Client: How does my starting nanobody sit on this hemerythrin-like iron-binding protein from Fusibacter?

Target: MIWDESLAVGNEIIDHQHQQLFSIATQLETLFEAYSETDDNYDEIIRILIKLHLYTMKHFEAEEKILEAVDFPGLAMHKKEHQRFILFLERIKVEAIETDRYQTLLDLLAYVVNWIMSHVKGTDSAYVPYLPCEVKL

Starting design: EVQLVESGGGLVQPGGSLRLSCAASGFTFDDSYSSWVRQAPGKGLEWVSYIIDDLGLTNYADSVKGRFTISRDNSKNTLYLQMNSLRAEDTASYYCARIDDDEDLTEVWGQGTLVTVSS

The predicted pose of the binder on its target:
Amino acid sequence: MIWDESLAVGNEIIDHQHQQLFSIATQLETLFEAYSETDDNYDEIIRILIKLHLYTMKHFEAEEKILEAVDFPGLAMHKKEHQRFILFLERIKVEAIETDRYQTLLDLLAYVVNWIMSHVKGTDSAYVPYLPCEVKL
Amino acid sequence: EVQLVESGGGLVQPGGSLRLSCAASGFTFDDSYSSWVRQAPGKGLEWVSYIIDDLGLTNYADSVKGRFTISRDNSKNTLYLQMNSLRAEDTASYYCARIDDDEDLTEVWGQGTLVTVSS
């Protein structure tokens, strides 16, 4: 995944966290590109999933606090989109990674990449007009 | 050097309780992501719980929700996992992990502490 400045929403905290999500997705892409049925990369996959889960929770909480502070009218629906992603991460079975690793990794990568792009480019753009401009005084 | 050291594991009967500790050295917990992860014998890693202290968030895997409590004591630089109503399926090595919000999203793991739940 490649970060593009056109994806920025104009908040330093949110934009930094979006770039970190892209970094985690790139680490996942790298594992997929290096996939070998004979190489045991199980621990690396689990570490990336833990990293993704923890960082996503931080990002969603920070974003939701910012949206609440500006009275964004779409906040409730925005929270539901966040909850669906967390539920997806929580449903990933450790046993599926052990027994069907390639398909589990492929499904995870596809979901994560699509979700991040759809959320950052589409869903998050809706709140940009409600954010205060960062102004140097 | 940055290190995490878990302690408090042992043998306990079903329905019993244990409190795990994770002592940090070389850094502080108060600006990081901290997690408990476990590995049952012959199984893969399973995340258990996490805490994001600067956001006041805790969360738990469904398998432990309502029975385990994650907490942190910044004065002792120690992460805790209080485990109640233990079951045989909770038998595992328990690891604490920290993830920094740095350029590389650096992660540090402890060596683990074994919890055995058996009658």

Consultant: It lies across the target's helices, with CDR3 near Gln20, Lys51 and Tyr55, CDR1 and CDR2 around Leu54 to Glu61, and its framework against Tyr42 to His53. Numbering is sequential along each chain, not an antibody scheme. Edited residues are always the binder's, and the partners they touch are the target's. All structures and binding changes are computed, with none confirmed by measurement.

Client: What about Asp101 to Gln, Glu103 to Gln and Asp104 to Pro in CDR3?

Consultant: Asp101 hydrogen-bonds to His16, Gln20 and Tyr55 and pairs with Lys58; the others are peripheral. Predicted affinity is lower. The variant cannot be placed reliably, though lost charge or a proline-stiffened loop could be responsible.

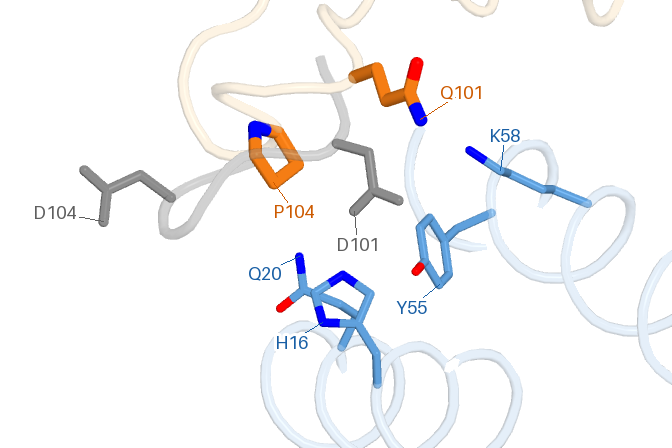
Asp101 to Gln and Asp104 to Pro, overlaid on the earlier pose near His16, Gln20, Tyr55 and Lys58, with old side chains gray, new ones orange and target residues blue. The close-ups each come from a single predicted structure, whose polar contacts are dashed; the text counts only contacts that most of the models share.

Client: And Phe29 to Ser, Leu57 to Ile, Leu105 to Phe and Glu107 to Asp?

Consultant: Phe29 has no partner, Leu57 grazes Met57, Leu105 rests against Gln20, Ile24, Lys51 and Tyr55, and Glu107 pairs with Lys51. Predicted affinity is essentially unchanged. Ile57 adds packing, Phe105 loses Ile24 and Asp107 switches to Arg47, so gains and losses may cancel.

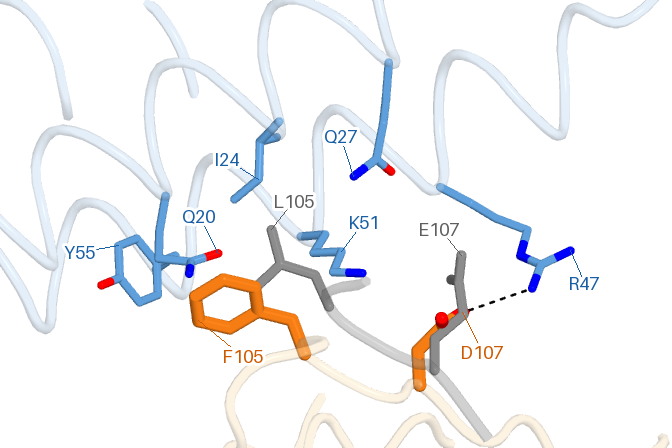
Leu105 to Phe and Glu107 to Asp beside Ile24, Arg47 and Lys51.

Client: Suppose we take Asp30 to Ser, Ile52 to Ser and Leu105 to Asn?

Consultant: Asp30 is outside the interface, Ile52 leans on Met57 and Lys58, and Leu105 spans Gln20, Ile24, Lys51 and Tyr55. Predicted affinity increases greatly, making this the working design. Asn105 hydrogen-bonds to Gln20 and Ser23. The smaller Ser52 may make room for binder Tyr33, which now reaches Met57 and hydrogen-bonds to Glu61. No edit can be credited alone.

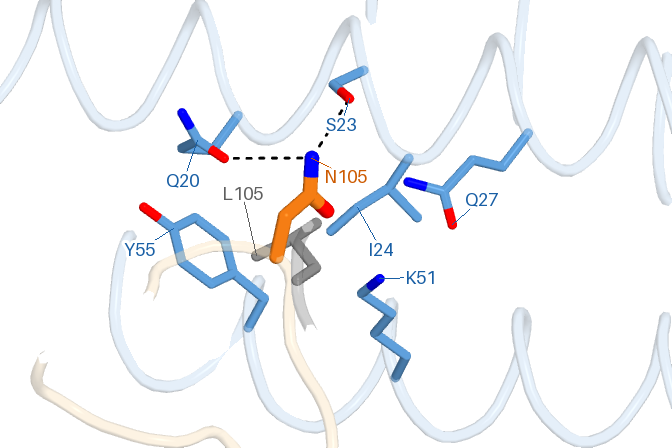
Leu105 to Asn among Gln20, Ser23, Ile24 and Lys51.

Client: What of Ser34 to Tyr, Tyr50 to His, Ser52 to Leu and Arg98 to Leu?

Consultant: Tyr50 lies on His53 and Met57; Ser52 skims Glu61, and the others skim Leu54. The variant is predicted to bind much more weakly. His50 hydrogen-bonds to His53 and Leu52 reaches Met57, but binder Asp54 loses its salt bridge to target Lys65. Bulk at 52 may displace CDR2.

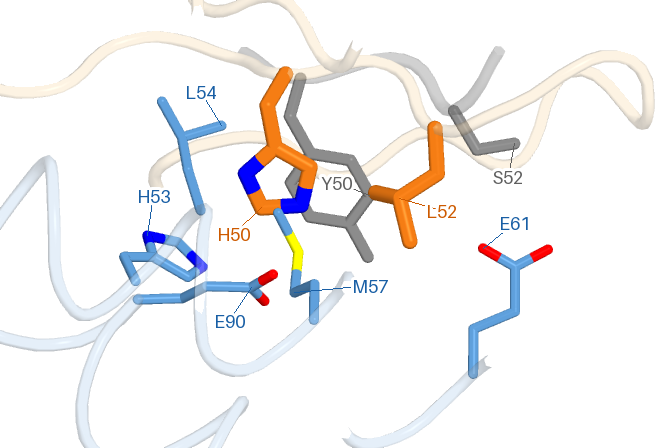
Tyr50 to His and Ser52 to Leu facing His53, Met57 and Glu61.

Client: How about Ser30 to Asp, Ser34 to Met, Asn105 to Leu and Glu107 to Met?

Consultant: The serines contribute little contact, while Asn105 bonds to Gln20 and Ser23, and Glu107 to Lys51. Predicted affinity decreases. Leu105 and Met107 still pack against the target, but those polar links disappear, a plausible cost.

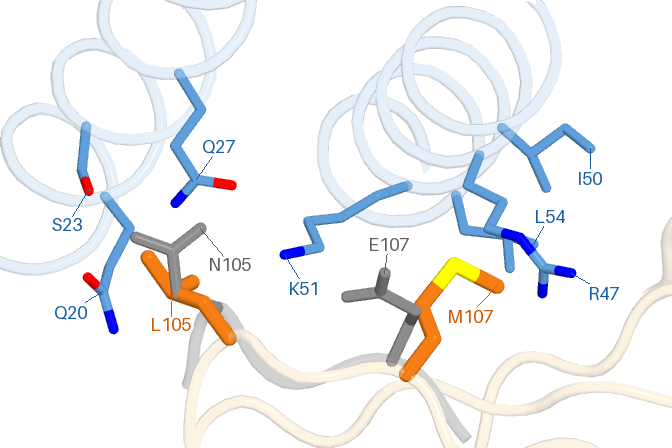
Asn105 to Leu and Glu107 to Met near Gln20, Ser23, Ile50 and Lys51.

Client: Consider Ser34 to Phe, Ser35 to Arg, Ile99 to Asp and Asp104 to Asn.

Consultant: Both serines are near Leu54, Ile99 covers Lys51, Leu54 and Tyr55, and Asp104 hydrogen-bonds to His16. By the model, this is far less likely to bind. No dependable pose emerges; burying charges against hydrophobic Leu54 is a possible cause.

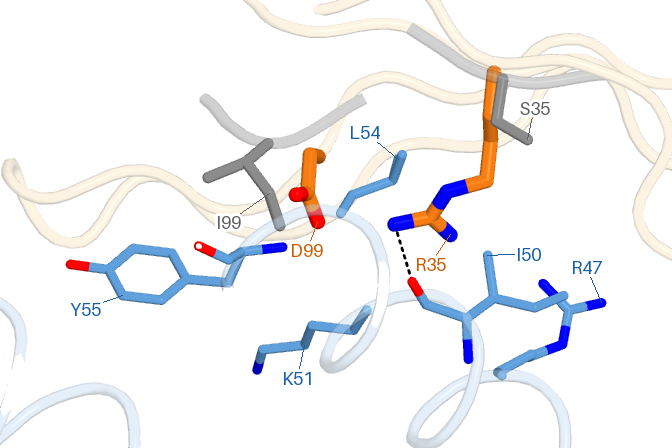
Ile99 to Asp and Ser35 to Arg around Lys51, Leu54 and Tyr55.

Client: What follows from Ile99 to Met, Asp104 to Glu and Asn105 to Arg?

Consultant: These CDR3 residues hold the surface from His16 and Gln20 across to Leu54 and Tyr55. Predicted affinity is much lower. Met99 keeps only Leu54, and neither Glu104 nor Arg105 finds a lasting partner, suggesting the longer side chains fit poorly.

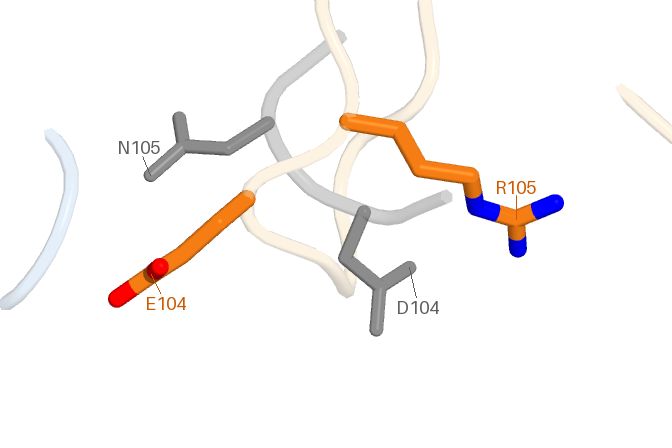
Asn105 to Arg and Asp104 to Glu, with the old binder overlaid on the new pose and no target residue near enough to draw.

Client: And Asp104 to Asn, Asn105 to Leu and Glu107 to Leu?

Consultant: The originals make polar links to His16, Gln20, Ser23 and Lys51. Binding is predicted to be weaker. The leucines supply nonpolar contact, but the pose shifts and the framework loses its hold on target Glu90 and Val94. Those polar links may help position the binder.

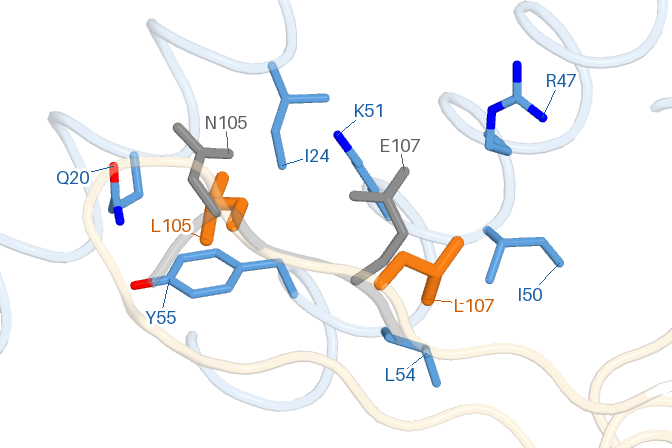
Asn105 to Leu and Glu107 to Leu against Gln20, Ile24, Arg47 and Lys51.

Client: What would Ser34 to Asp, Asn105 to Tyr and Glu107 to Ser do?

Consultant: Ser34 borders Leu54, Asn105 nestles by Gln20 and Ile24, and Glu107 pairs with Lys51. Predicted affinity decreases sharply. The placement is too uncertain for contacts to explain why.

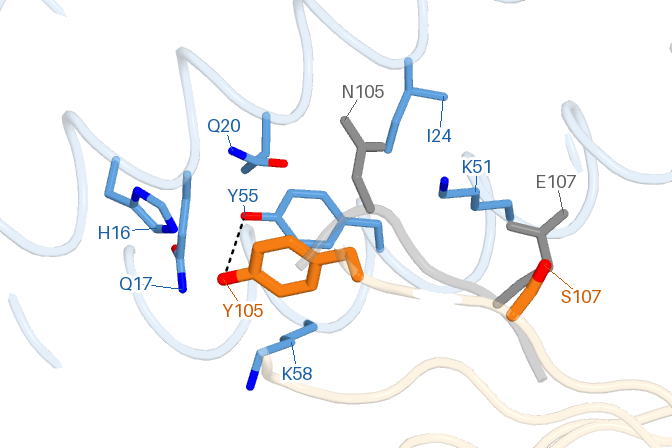
Asn105 to Tyr and Glu107 to Ser near Gln20, Ile24 and Lys51.

Client: Take Ile99 to Trp, Asp104 to Ser and Asn105 to Leu.

Consultant: Ile99 sits over Leu54 and Tyr55, Asp104 bonds to His16, and Asn105 to Gln20 and Ser23. This design is predicted to bind far more weakly. Trp99 trades Tyr55 for Ile50, Ser104 comes free, and the framework loses contact with target Asp43 and Ile46. The large ring may wedge the surfaces apart.

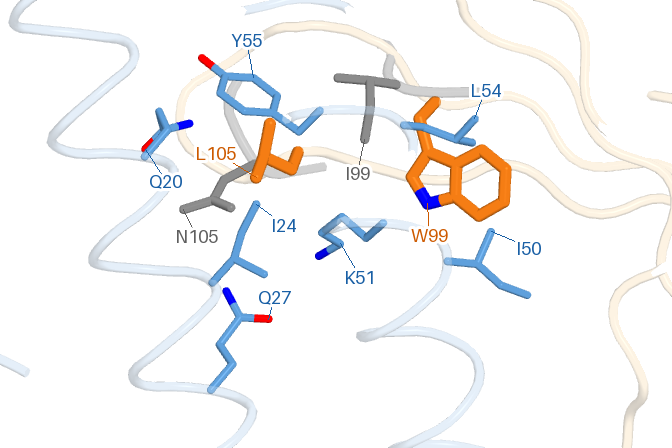
Asn105 to Leu and Ile99 to Trp beside Gln20, Ile50, Leu54 and Tyr55.

Client: How do Asp31 to Phe, Ser35 to Thr, Tyr50 to Leu and Asn105 to Ile fare?

Consultant: Asp31 brushes Lys58, Ser35 meets Leu54, Tyr50 covers His53 and Met57, and Asn105 bonds to Gln20 and Ser23. Predicted affinity is higher, and all four edits enter the working design. Leu50 adds Leu54, Ile105 adds Lys51 and Tyr55 packing, and binder Ser52 hydrogen-bonds to Glu61. Thr35 stays on Leu54, while Phe31 has no partner. Better nonpolar fit probably outweighs the lost hydrogen bonds.

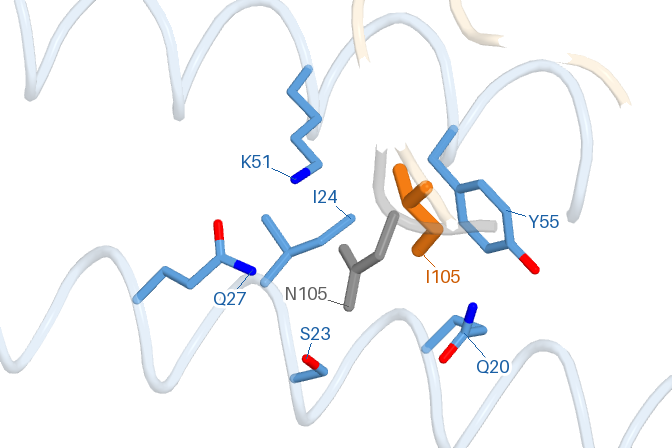
Asn105 to Ile among Gln20, Ile24, Lys51 and Tyr55.

Client: What about Ser34 to Asp, Asn59 to Pro and Ile105 to Phe?

Consultant: Ser34 edges Leu54, Asn59 hydrogen-bonds to Glu90, and Ile105 bridges Gln20, Ile24, Lys51 and Tyr55. The model makes binding much less likely. Pro59 cannot donate that bond, and Phe105 loses Gln20 and Ile24. Since an earlier variant tolerated Phe105, the other edits may matter more.

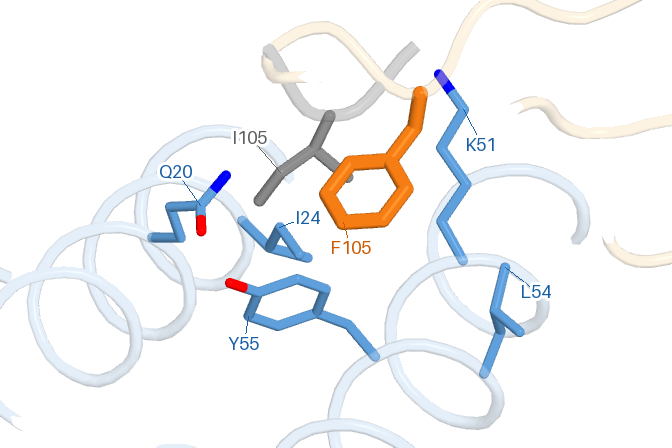
Ile105 to Phe near Gln20, Ile24, Lys51 and Tyr55.

Client: And Ser34 to Phe, Asp104 to Asn, Ile105 to Leu and Glu107 to Leu?

Consultant: Ser34 and Asp104 are marginal here, Ile105 fills its site, and Glu107 pairs with Lys51. Predicted affinity stays about level, and the working design stands. Leu105 keeps the same partners, and Leu107 lies along Arg47 and Lys51, perhaps compensating for the salt bridge.

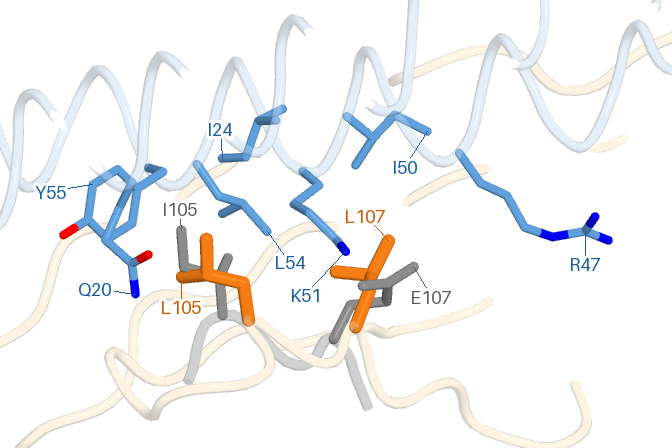
Ile105 to Leu and Glu107 to Leu beside Ile24, Arg47, Lys51 and Tyr55.

Client: In CDR2, what of Leu50 to Tyr, Ser52 to Met, Asp53 to Tyr and Leu57 to Lys?

Consultant: Leu50 covers His53, Leu54 and Met57; Ser52 bonds to Glu61, which the others only skim. Predicted affinity is lower. Tyr50 bonds to Glu90 but gives up Leu54. Met52 swaps its hydrogen bond for Met57, apparently crowding out binder Tyr33.

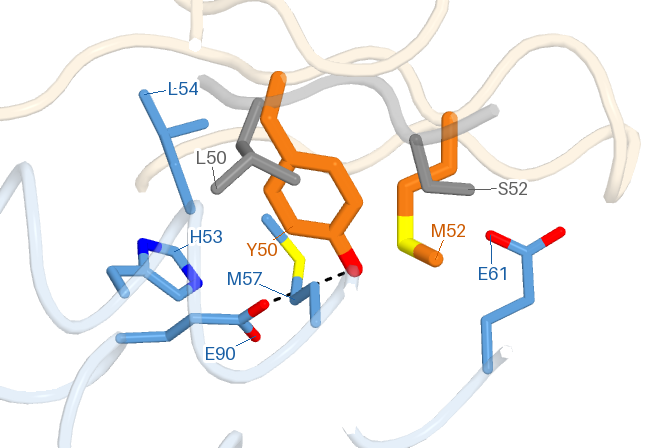
Leu50 to Tyr and Ser52 to Met facing Leu54, Met57, Glu61 and Glu90.

Client: Suppose Tyr33 to Ile, Asp53 to Glu and Arg98 to Tyr?

Consultant: Tyr33 lies on Met57 and Lys58 and hydrogen-bonds to Glu61; the others hardly engage. Predicted affinity decreases steeply. Ile33 gains Leu54, but both it and binder Ser52 lose Glu61, which suggests that anchor matters.

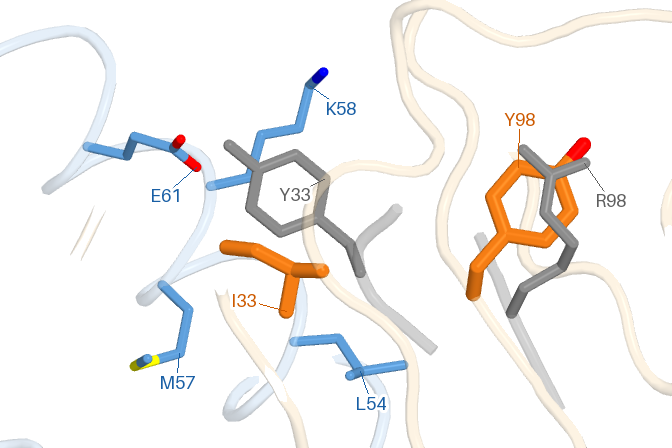
Tyr33 to Ile and Arg98 to Tyr around Leu54, Met57, Lys58 and Glu61.

Client: What about Tyr33 to Leu, Asp53 to Asn and Asp54 to Gly?

Consultant: Tyr33 and the Asp54 backbone bond to Glu61, with Asp53 nearby; Asp54 also pairs with target Lys65. Much weaker binding is predicted. Leu33 reaches only Leu54 and Lys58, and Gly54 forms neither link. Removing acids near Glu61 seems not to repay those losses.

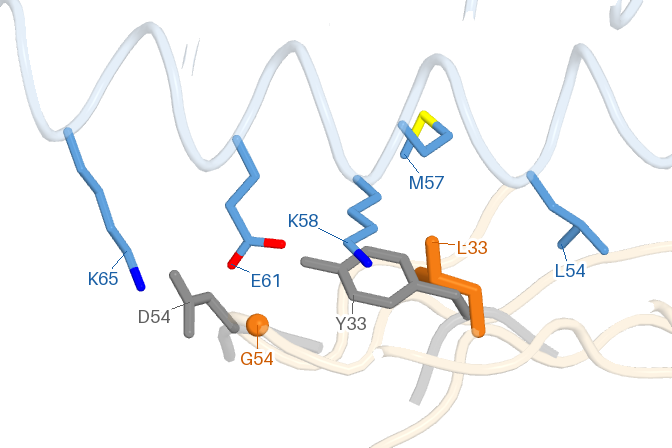
Tyr33 to Leu and Asp54 to Gly near Leu54, Lys58, Glu61 and Lys65.

Client: How about Thr35 to Ser, Asp54 to Asn, Ile99 to Val and Ile105 to Leu?

Consultant: Thr35 meets Leu54, Asp54 pairs with target Lys65, and both isoleucines touch Tyr55. By the model, the variant is less likely to bind. Asn54 forfeits the salt bridge, and neither Val99 nor Leu105 reaches Tyr55, so small losses probably accumulate.

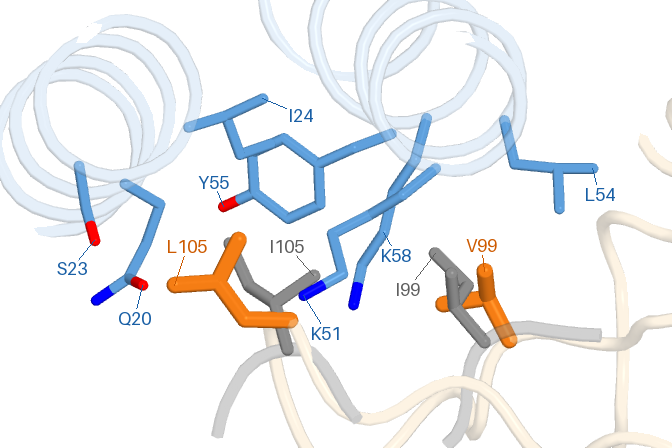
Ile105 to Leu and Ile99 to Val beside Ile24, Leu54 and Tyr55.

Client: And Tyr33 to Phe, Leu50 to Phe, Leu57 to Phe and Ile99 to Glu?

Consultant: Tyr33 bonds to Glu61, Leu57 grazes it, and Leu50 and Ile99 share Leu54. Predicted affinity is far lower. Phe33 lacks the bonding hydroxyl, Phe50 loses Leu54, and Glu99 turns to Lys58. Although Phe57 reaches Met57, uncovering Leu54 is likely costly.

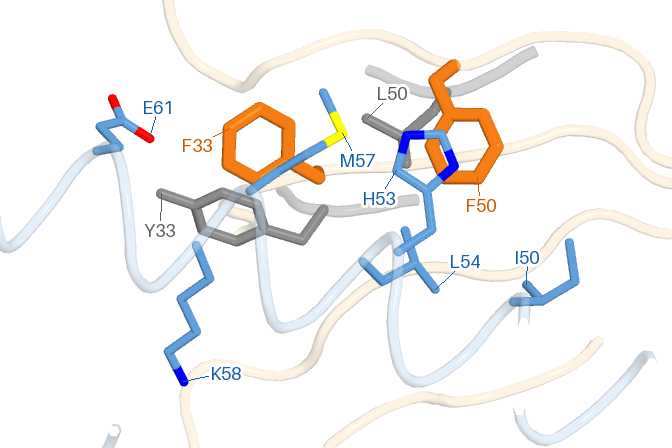
Tyr33 to Phe and Leu50 to Phe facing Leu54, Met57 and Glu61.

Client: Which design comes out best, and what does this target want?

Consultant: The working design from trial 11 is predicted to bind far more tightly than the start, with a moderately confident interface. It carries Ser30, Phe31, Thr35, Leu50, Ser52 and Ile105.

Final design: EVQLVESGGGLVQPGGSLRLSCAASGFTFSFSYSTWVRQAPGKGLEWVSLISDDLGLTNYADSVKGRFTISRDNSKNTLYLQMNSLRAEDTASYYCARIDDDEDITEVWGQGTLVTVSS

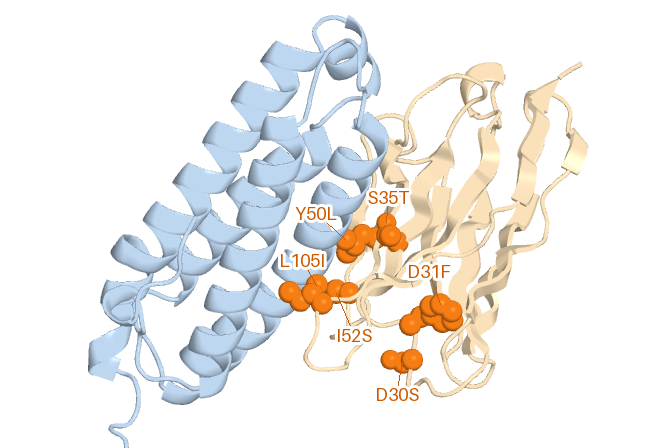
The final complex, with the target pale blue, the binder pale orange and side chains that differ from the start as orange spheres.

Consultant: Because the edits came in groups, individual preferences are inferences. The predictions favor compact, uncharged side chains over target Leu54 and its neighbors: binder Thr35, Leu50 and Ile99. Binder 105 suits Ile or Leu between target Ile24 and Tyr55, though Asn offers a hydrogen-bonding alternative, and 107 can meet Lys51 through charge or packing.

They also favor polar anchors: binder Tyr33 and a small Ser52 for target Glu61, Asp54 for target Lys65, and Asn59 for target Glu90. The unedited framework, including binder Leu45, Trp47 and Trp109, supports these along target Tyr42 to His53. The modelled results argue against charge at binder 35 or 99, a large ring at 99, bulk at 52, Arg at 105, and losing the hydroxyl of Tyr33.